Antibody changes against a Dactylosporangium STAS domain-containing protein

The target is a STAS domain-containing protein from Dactylosporangium: MGSDLTADREVTRGGPGPVRVTVRLRGLVDLGTQPILERALDEALAVRDVGEIEVDLSGLTLLDSTGIATILHAYRRGATRHIRVRAHGSTGMVHRVLDITGVLAVLTAED

The starting antibody Fv, numbered sequentially along each chain: VH: EVQLEESGGGLVTPGGSLRLSCAASGYSIRVHPMSWVRQTPEKRLEWVAFIFPVDGDTSYPDTVKGRFTISRDDAKNTLYLQMSSLQSEDTAMYYCTRHRELGGDYWGRGTTLTVSS VL: QAVVTQESALTTSPGETVTLTCRSSTGAITTSHGINWVQEKPDHLFTGLIGATNYRSAGVPVRFSGSLIGGKAALTITGAQTEDEAIYFCALQSEDILVFGGGTKLTVL

Structure prediction before any mutation:
């Protein structure tokens, strides 16, 4: 089986709000694909003037503990720079794991 | 409405220990980063501790690393700063802050620590 | 260690536009830094105005704005009001380090 994760980035500029980077994930995140996720988040944090990073989880069928840790690491790096890292669109088991771990509440918290 | 209220300050001799508390209301402290900042008698502001949600990872400047510990009690919605090996340069007004991911931070009213022989 | 420098004092009048600046000893402030602006009023009343260089907090009057100008961070008050008389601190955030400037006392006559 080949690589089972894709990450696509979209940068939105020019609104009244902050510069937003959306990272759209399709497939699964596990130990083997974690580097793809990590790179996508590192690149999002490096976008000039970024104020929000939104991780679209709607295309994921699996997010394991290494994927959760990778997203939380990006959240912490963003928080020290006042960059909001949020996630949305989780379904099924991905949603349940995020909910049980308490990570969902952090990534959906209102400022 | 977010509100932060510090307490536990007082007079301590050099080498002593003290724990500050910060009662938070209007939100859950478990889902937002928080910090302690102090204002010295010279009116300088200095960051002294940071704590992240979920895993509770922490960060400190070298000036207090090893002597200060930030922690939280999610059930009481309360942030703490445990201070030990206190020195005269730790004399300050101590503020807890809730870090905002966009916009400026929320601040409490502060509590005073005086370290004097 | 970085030293963050601000004007010690500025004077303005109601209705005027005033700009406060914040400079780092280690070089130009860029978008890789987070810049916070905090207002201190008597009696130790701190209000966070701006985070991430230019994001104004909900409830902060629109006359306050943040920006980067020529390698410095700037807080601009467009149409200053008498209640804006206060001390303004900038804080430079870079990775794990947060450093405050010495504060600018703004007088509105």
């Amino acid at each position: 089986m080949g690589s089972d994760l894709t990450a696509d980035r979209e940068v939105t500029r020019g609104g009244p709000g902050p510069v937003r980077v959306t990272v759209r994930l399709r497939g699964l995140v596990d130990l083997g694909t974690q580097p793809i996720l990590e790179r996508a988040l590192d690149e999002a944090l490096a976008v000039r003037d970024v104020g929000e990073i939104e991780v679209d989880l709607s295309g994921l069928t699996l997010l394991d503990s290494t994927g959760i840790a990778t997203i939380l690491h990006a959240y912490r790096r963003g928080a020290t720079r006042h960059i909001r890292v949020r996630a949305h669109g989780s379904t099924g088991m991905v949603h349940r794991v995020l909910d049980i771990t308490g990570v969902l509440a952090v990534l959906t918290a209102e400022d | 409405e977010v509100q932060l209220e510090e307490s536990g300050g007082g007079l301590v001799t050099p080498g002593g220990s003290l724990r500050l508390s910060c009662a938070a209301s209007g939100y859950s402290i478990r889902v937002h980063p928080m910090s302690w900042v102090r204002q010295t008698p010279e009116k300088r502001l200095e960051w002294v501790a940071f704590i992240f949600p979920v895993d509770g990872d922490t960060s400190y400047p070298d000036t207090v690393k090893g002597r200060f510990t930030i922690s939280r009690d999610d059930a009481k919605n309360t942030l703490y700063l445990q201070m030990s090996s206190l020195q005269s340069e730790d004399t300050a007004m101590y503020y807890c802050t809730r870090h905002r991911e966009l916009g400026g931070d929320y601040w409490g009213r502060g509590t005073t620590l005086t370290v004097s022989s | 260690q970085a030293v963050v420098t601000q004007e010690s004092a500025l004077t303005t009048s109601p209705g005027e536009t005033v700009t406060l600046t914040c400079r780092s000893s280690t070089g130009a402030i860029t978008t890789s830094h987070g810049i916070n602006w905090v207002q201190e009023k008597p009696d130790h009343l701190f209000t966070g105005l701006i985070g991430a260089t230019n994001y104004r907090s909900a409830g902060v009057p629109v006359r306050f704005s943040g920006s980067l100008i020529g390698g410095k961070a700037a807080l601009t008050i467009t149409g200053a009001q008498t209640e804006d008389e206060a001390i303004y601190f900038c804080a430079l955030q870079s990775e794990d380090i947060l450093v405050f400037g010495g504060g600018t006392k703004l007088t509105v006559l």

All structures and binding effects here are computed predictions, not measurements.

The first mutant changes heavy Val31 to Leu, heavy Glu101 to Met and light Asn36 to Gln. Val31 rests on target Ala105, Val106 and Ala109, Glu101 on target Arg84, and Asn36 hydrogen-bonds to target His82. With these changes, predicted affinity rises, and all three are kept. Leu31 gives up Ala109, Gln36 retains the hydrogen bond, and Met101 adds packing on target Tyr75, Ala79 and Asp111. That extra packing may outweigh two polar contacts lost elsewhere, though no change can take the credit alone.

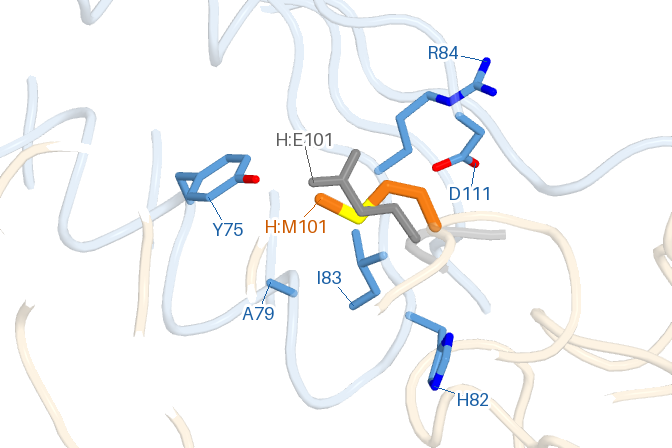
Heavy Glu101 to Met, with the old side chain gray, the new one orange, and target residues including Tyr75, Ala79 and Arg84 blue. Each close-up shows one of several predicted models, with close polar atoms joined by dashes; some don't hold up in repeat predictions, and the text doesn't count them.

Next, heavy Arg98, which only grazes target Asp111, goes to Tyr. The prediction flags a large affinity loss, so Arg stays. The mutant has no reliable pose, leaving the cause open, although a positive charge plausibly suits the neighboring aspartate.

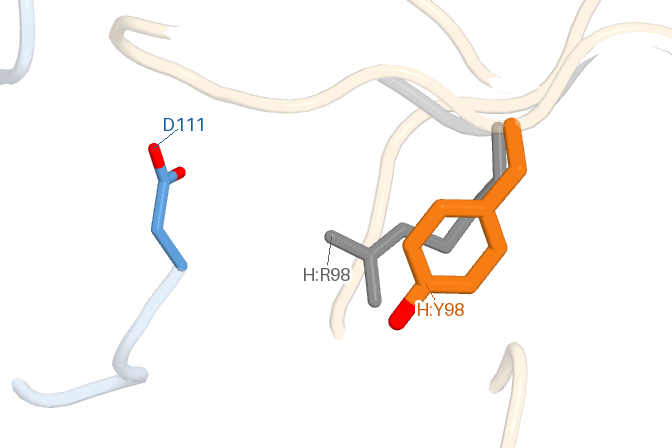
Heavy Arg98 to Tyr, with target Asp111.

Light Thr30 to Arg replaces a residue with no consistent target contact. When it is introduced, the modelled complex is about as tight as before, and Thr is retained. The arginine lands near target Arg48, a like charge that offers it nothing.

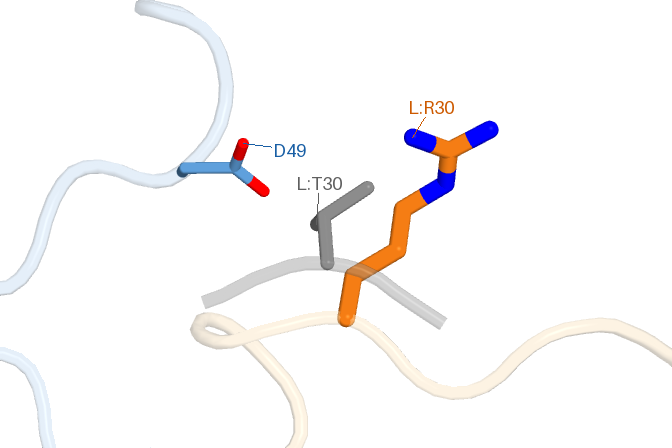
Light Thr30 to Arg, with target Asp49.

Three heavy changes follow together: Leu31 to Ile, Asp55 to Thr and Leu102 to Phe. Leu31 lies on target Ala105 and Val106, Asp55 forms a salt bridge with target Arg76, and Leu102 packs on target Arg84. This mutant is predicted to bind far less favorably than the best design so far and is dropped. Ile31 keeps the same partners and Phe102 adds target Pro18, but neutral Thr55 hardly reaches Arg76. The lost salt bridge is a likely, though unisolated, cause.

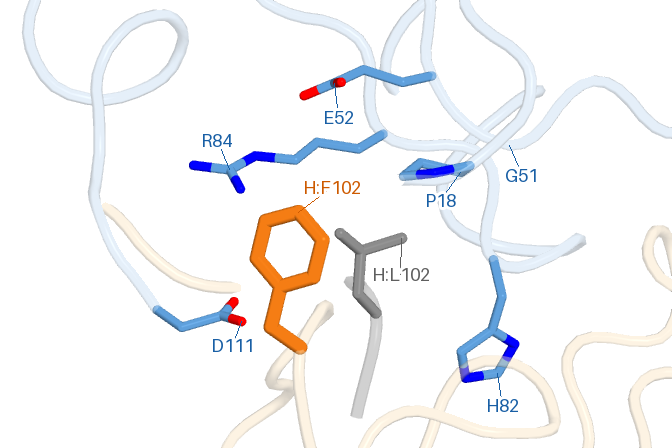
Heavy Leu102 to Phe, with target Pro18, Glu52 and Arg84.

Light Ser32, whose backbone hydrogen-bonds to target Arg81, becomes Met. With this change, computed affinity falls sharply, and Ser stays. No dependable pose emerges, so crowding by the longer side chain is only a guess.

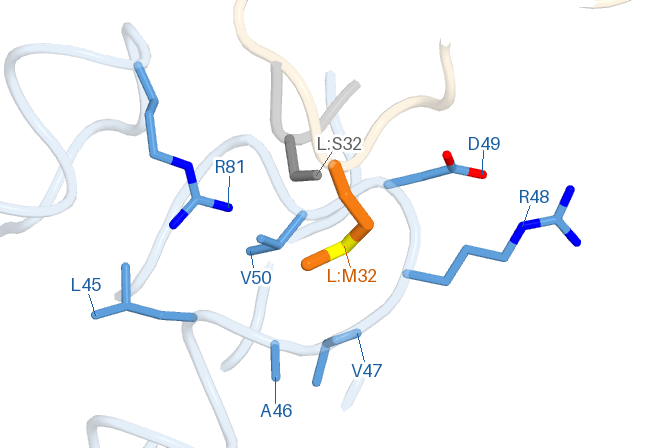
Light Ser32 to Met, laid onto the earlier design's pose, with target Arg48, Asp49 and Arg81.

The next mutant combines heavy Arg30 to Phe, light Gly34 to Trp and light Gln93 to Trp. Arg30 brushes target Val106, Gly34 skims target Arg81 and His82, and Gln93 hydrogen-bonds to target Thr80 while packing on it and Arg81. The prediction flags a large affinity loss, and none is kept. The model cannot place this antibody with confidence. Three aromatic rings may be too much bulk, but their effects cannot be separated.

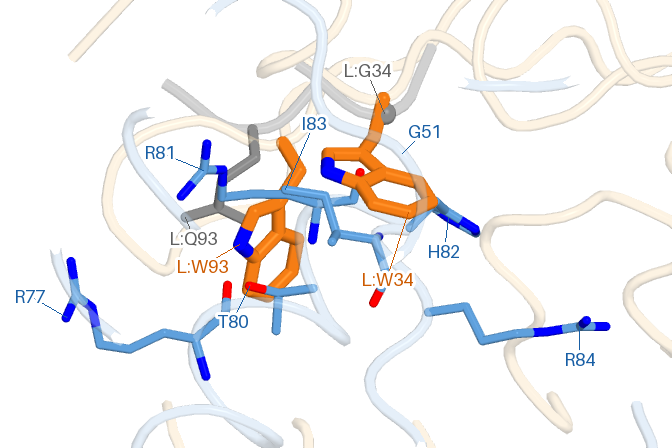
Light Gly34 to Trp and light Gln93 to Trp, laid onto the earlier design's pose, with target Thr80, Arg81 and His82.

Light Gln93, still against target Thr80 and Arg81, now goes to Asn. When this change is introduced, the predicted complex is tighter, and it becomes the best design so far. Asn93 packs on Thr80 but loses the hydrogen bond and, in this model, Arg81. The shorter amide may fit more easily; the contacts do not explain the gain.

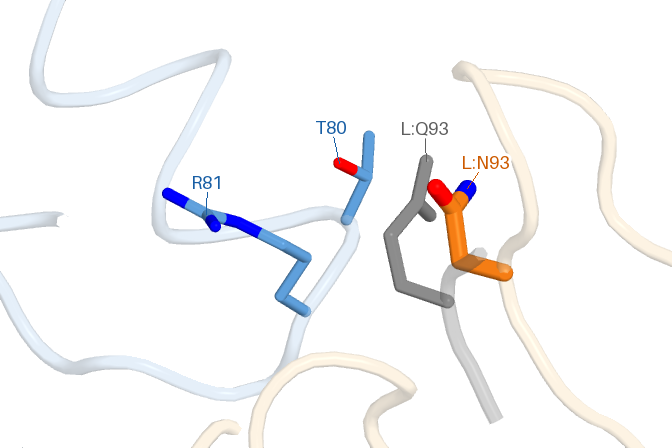
Light Gln93 to Asn, with target Thr80 and Arg81.

Heavy Val54 to Trp alters a residue sitting on the target's hydrophobic Leu72, Val103 and Val106. In simulations, the mutant is predicted to bind less favorably than the best design so far, so Val remains. Trp54 keeps those partners, adds target Gly102 and hydrogen-bonds to the backbone of target Thr101. However, heavy Pro33, Asp57 and His99 lose their packing on target Tyr75, Arg76 and Ala79, respectively. The large ring probably gains local contact by unseating its neighbors.

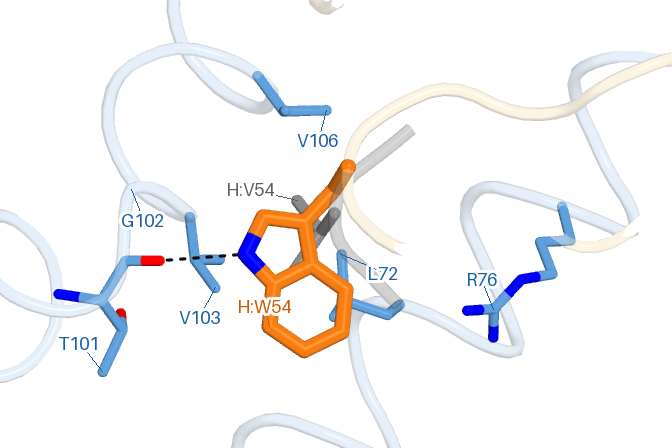
Heavy Val54 to Trp, with target Leu72, Thr101, Val103 and Val106.

Heavy Met101 to Leu replaces a side chain spanning target Tyr75, Ala79, Arg84 and Asp111. With Leu introduced, predicted affinity falls, and Met is kept. Leu101 misses Tyr75 and Ala79, and its backbone no longer hydrogen-bonds to target His82. Hydrophobicity alone seems insufficient without methionine's unbranched reach.

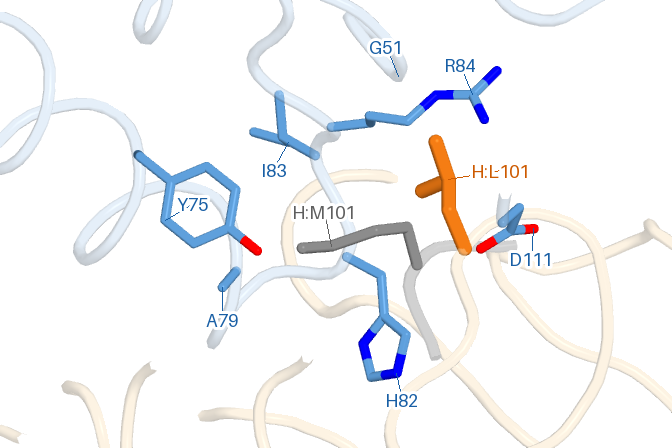
Heavy Met101 to Leu, with target Tyr75, Ala79, His82 and Arg84.

Another mutant joins heavy Leu31 to Tyr, light Thr31 to Ile and light Asn93 to Asp. Leu31 covers target Ala105 and Val106, Thr31 hydrogen-bonds to target Asp49, and Asn93 touches target Thr80. The prediction flags a large affinity loss, and the set is discarded. Tyr31 adds target Gly102, and Asp93 gains a hydrogen bond to Thr80 and packing on target Arg81. Ile31, lacking a hydroxyl, only packs on Asp49. Leaving that carboxylate without its partner may be costly, but any of the three could be responsible.

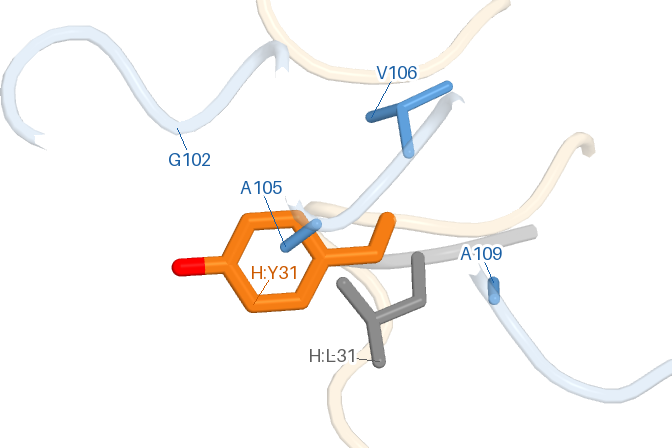
Heavy Leu31 to Tyr, with target Gly102, Ala105 and Val106.

Heavy Leu31, on target Ala105 and Val106, then goes to Met alone. When this change is introduced, the modelled complex is weaker, so Leu stays. Met31 misses Val106, and heavy Pro33 slips off target Tyr75. Branched leucine apparently covers this hydrophobic patch better.

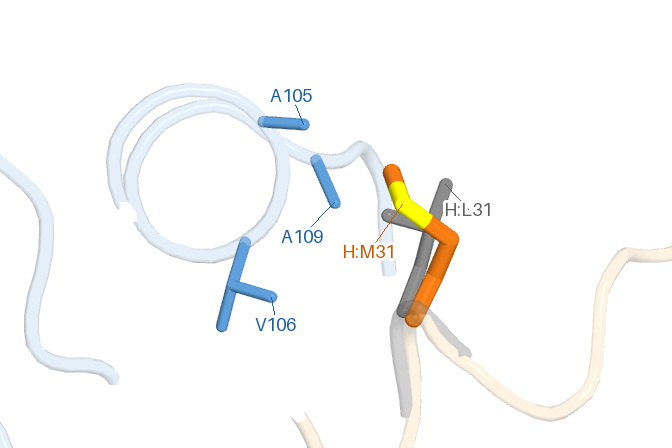
Heavy Leu31 to Met, with target Ala105, Val106 and Ala109.

Heavy Met101 to Arg revisits the residue packed on target Tyr75, Ala79, Arg84 and Asp111. The mutant is computed to bind far less favorably than the best design so far and is set aside. Arg101 gains a hydrogen bond to Tyr75 and a salt bridge to Asp111, but loses packing on Tyr75 and Ala79 and the backbone bond to target His82. Heavy Arg98 also loses its hydrogen bond to Asp111. As with Leu, lost packing probably matters, perhaps compounded here by a positive charge beside Arg84.

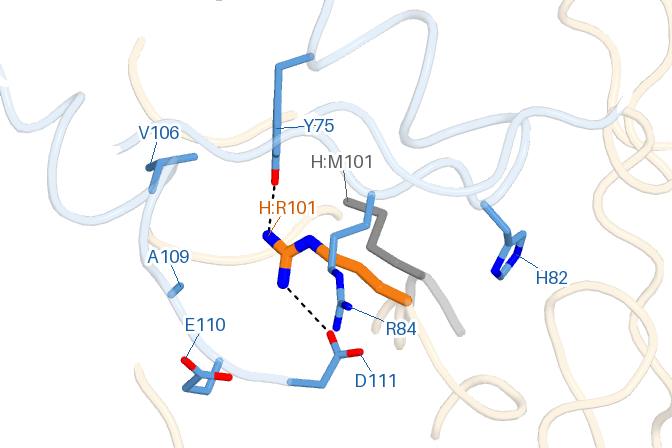
Heavy Met101 to Arg, with target Tyr75, Arg84 and Asp111.

Heavy His99 to Arg changes a residue that hydrogen-bonds to the backbone of target Ala79 and packs on Ala79 and target His82. With Arg introduced, predicted affinity rises greatly, making this the best design so far. Arg99 keeps the Ala79 bond and adds one to His82, which it still packs against. Its long, flexible side chain and several donors may serve both partners with better geometry, although the contact change is modest for so large a gain.

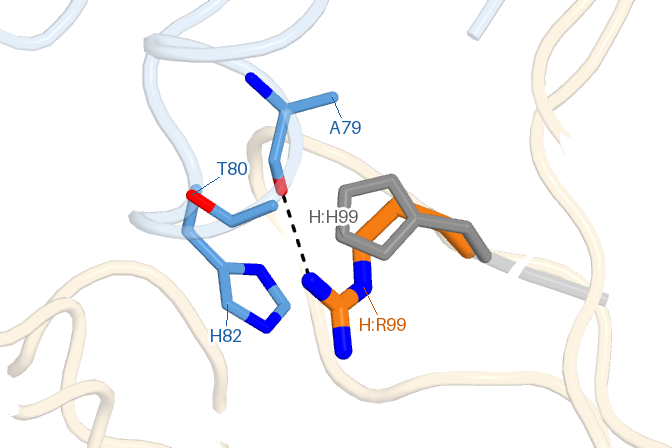
Heavy His99 to Arg, with target Ala79, Thr80 and His82.

Heavy Leu102, now lying on target Pro18 and Glu52, goes to Val. The prediction flags a large affinity loss, and Leu is retained. Val102 keeps Pro18 and its backbone bond to target Asp111 but loses Glu52, while heavy Met101 loses its bond to target His82. Contacts gained elsewhere, including a salt bridge from heavy Arg98 to Asp111, do not compensate. The shorter side chain may support this loop less well.

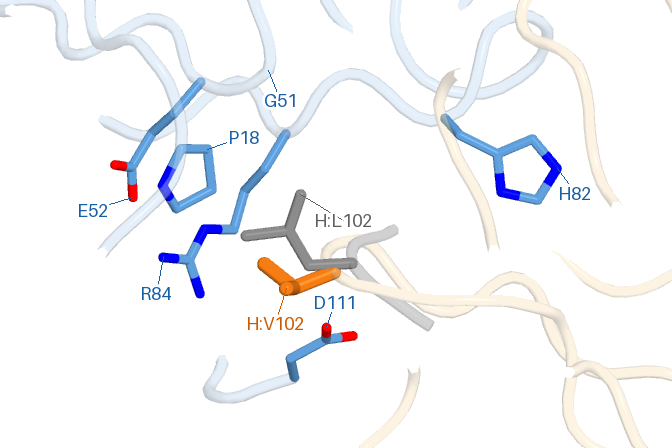
Heavy Leu102 to Val, with target Pro18, Glu52 and Arg84.

Light Gly34 to Ser adds a side chain where the antibody just skims target Arg81 and His82. When it is introduced, the predicted complex is much weaker, so Gly stays. Ser34 hydrogen-bonds to His82 and the backbone of Arg81, and heavy Leu31 and His32 gain contacts too. Yet heavy Arg100 comes off target Asp111, and heavy Met101 loses its bond to His82. Even a small side chain here may disturb the seating of heavy CDR3.

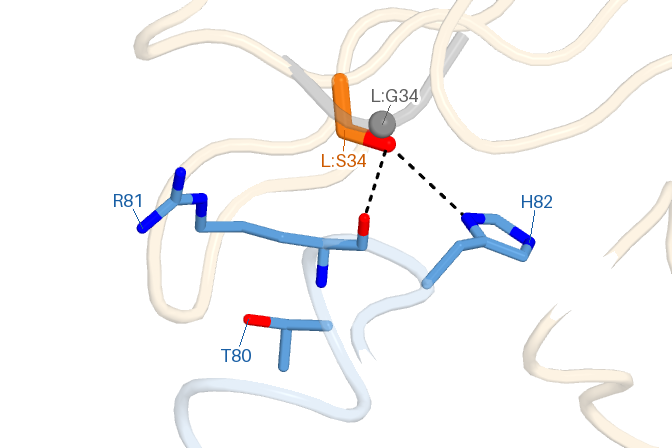
Light Gly34 to Ser, with target Thr80, Arg81 and His82.

The best design overall carries heavy Val31 to Leu, His99 to Arg and Glu101 to Met, plus light Asn36 to Gln and Gln93 to Asn. It has a confidently modelled interface and is predicted to bind far better than the start: VH: EVQLEESGGGLVTPGGSLRLSCAASGYSIRLHPMSWVRQTPEKRLEWVAFIFPVDGDTSYPDTVKGRFTISRDDAKNTLYLQMSSLQSEDTAMYYCTRRRMLGGDYWGRGTTLTVSS VL: QAVVTQESALTTSPGETVTLTCRSSTGAITTSHGIQWVQEKPDHLFTGLIGATNYRSAGVPVRFSGSLIGGKAALTITGAQTEDEAIYFCALNSEDILVFGGGTKLTVL

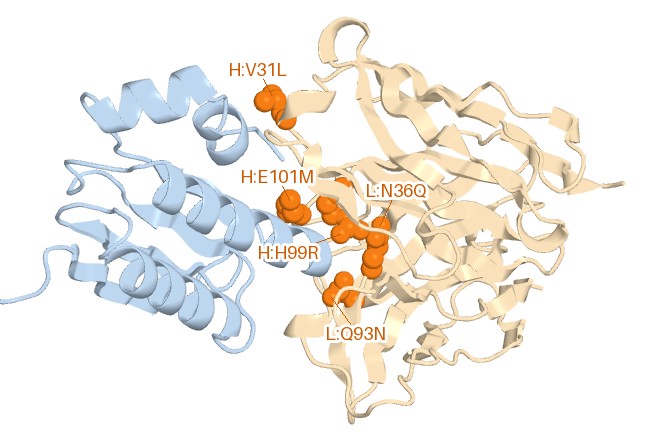
The final complex, with the target pale blue, the antibody pale orange, and side chains that differ from the start as orange spheres.

The predictions favor an interface centered on heavy CDR3: Arg99 donating hydrogen bonds to target Ala79 and His82, long nonpolar Met101 reaching target Tyr75 and Ala79, Arg98 beside target Asp111, and Leu102 on target Pro18 and Glu52. The target's hydrophobic patch around Val106 suits moderate, branched side chains, Leu at heavy 31 and Val at heavy 54. Light Gly34, Ser32 and Asn93 are best kept small. Heavy Asp55 and Asp57 pair with target Arg76, and light Thr31 and Gln36 hydrogen-bond to target Asp49 and His82; these look worth preserving, though none was changed alone.

The predictions argue against extra bulk at heavy 54 or light 32 and 34, a branched or positive side chain at heavy 101, and shortening heavy 102. Above all, avoid buying a new hydrogen bond or salt bridge at the expense of the surrounding fit.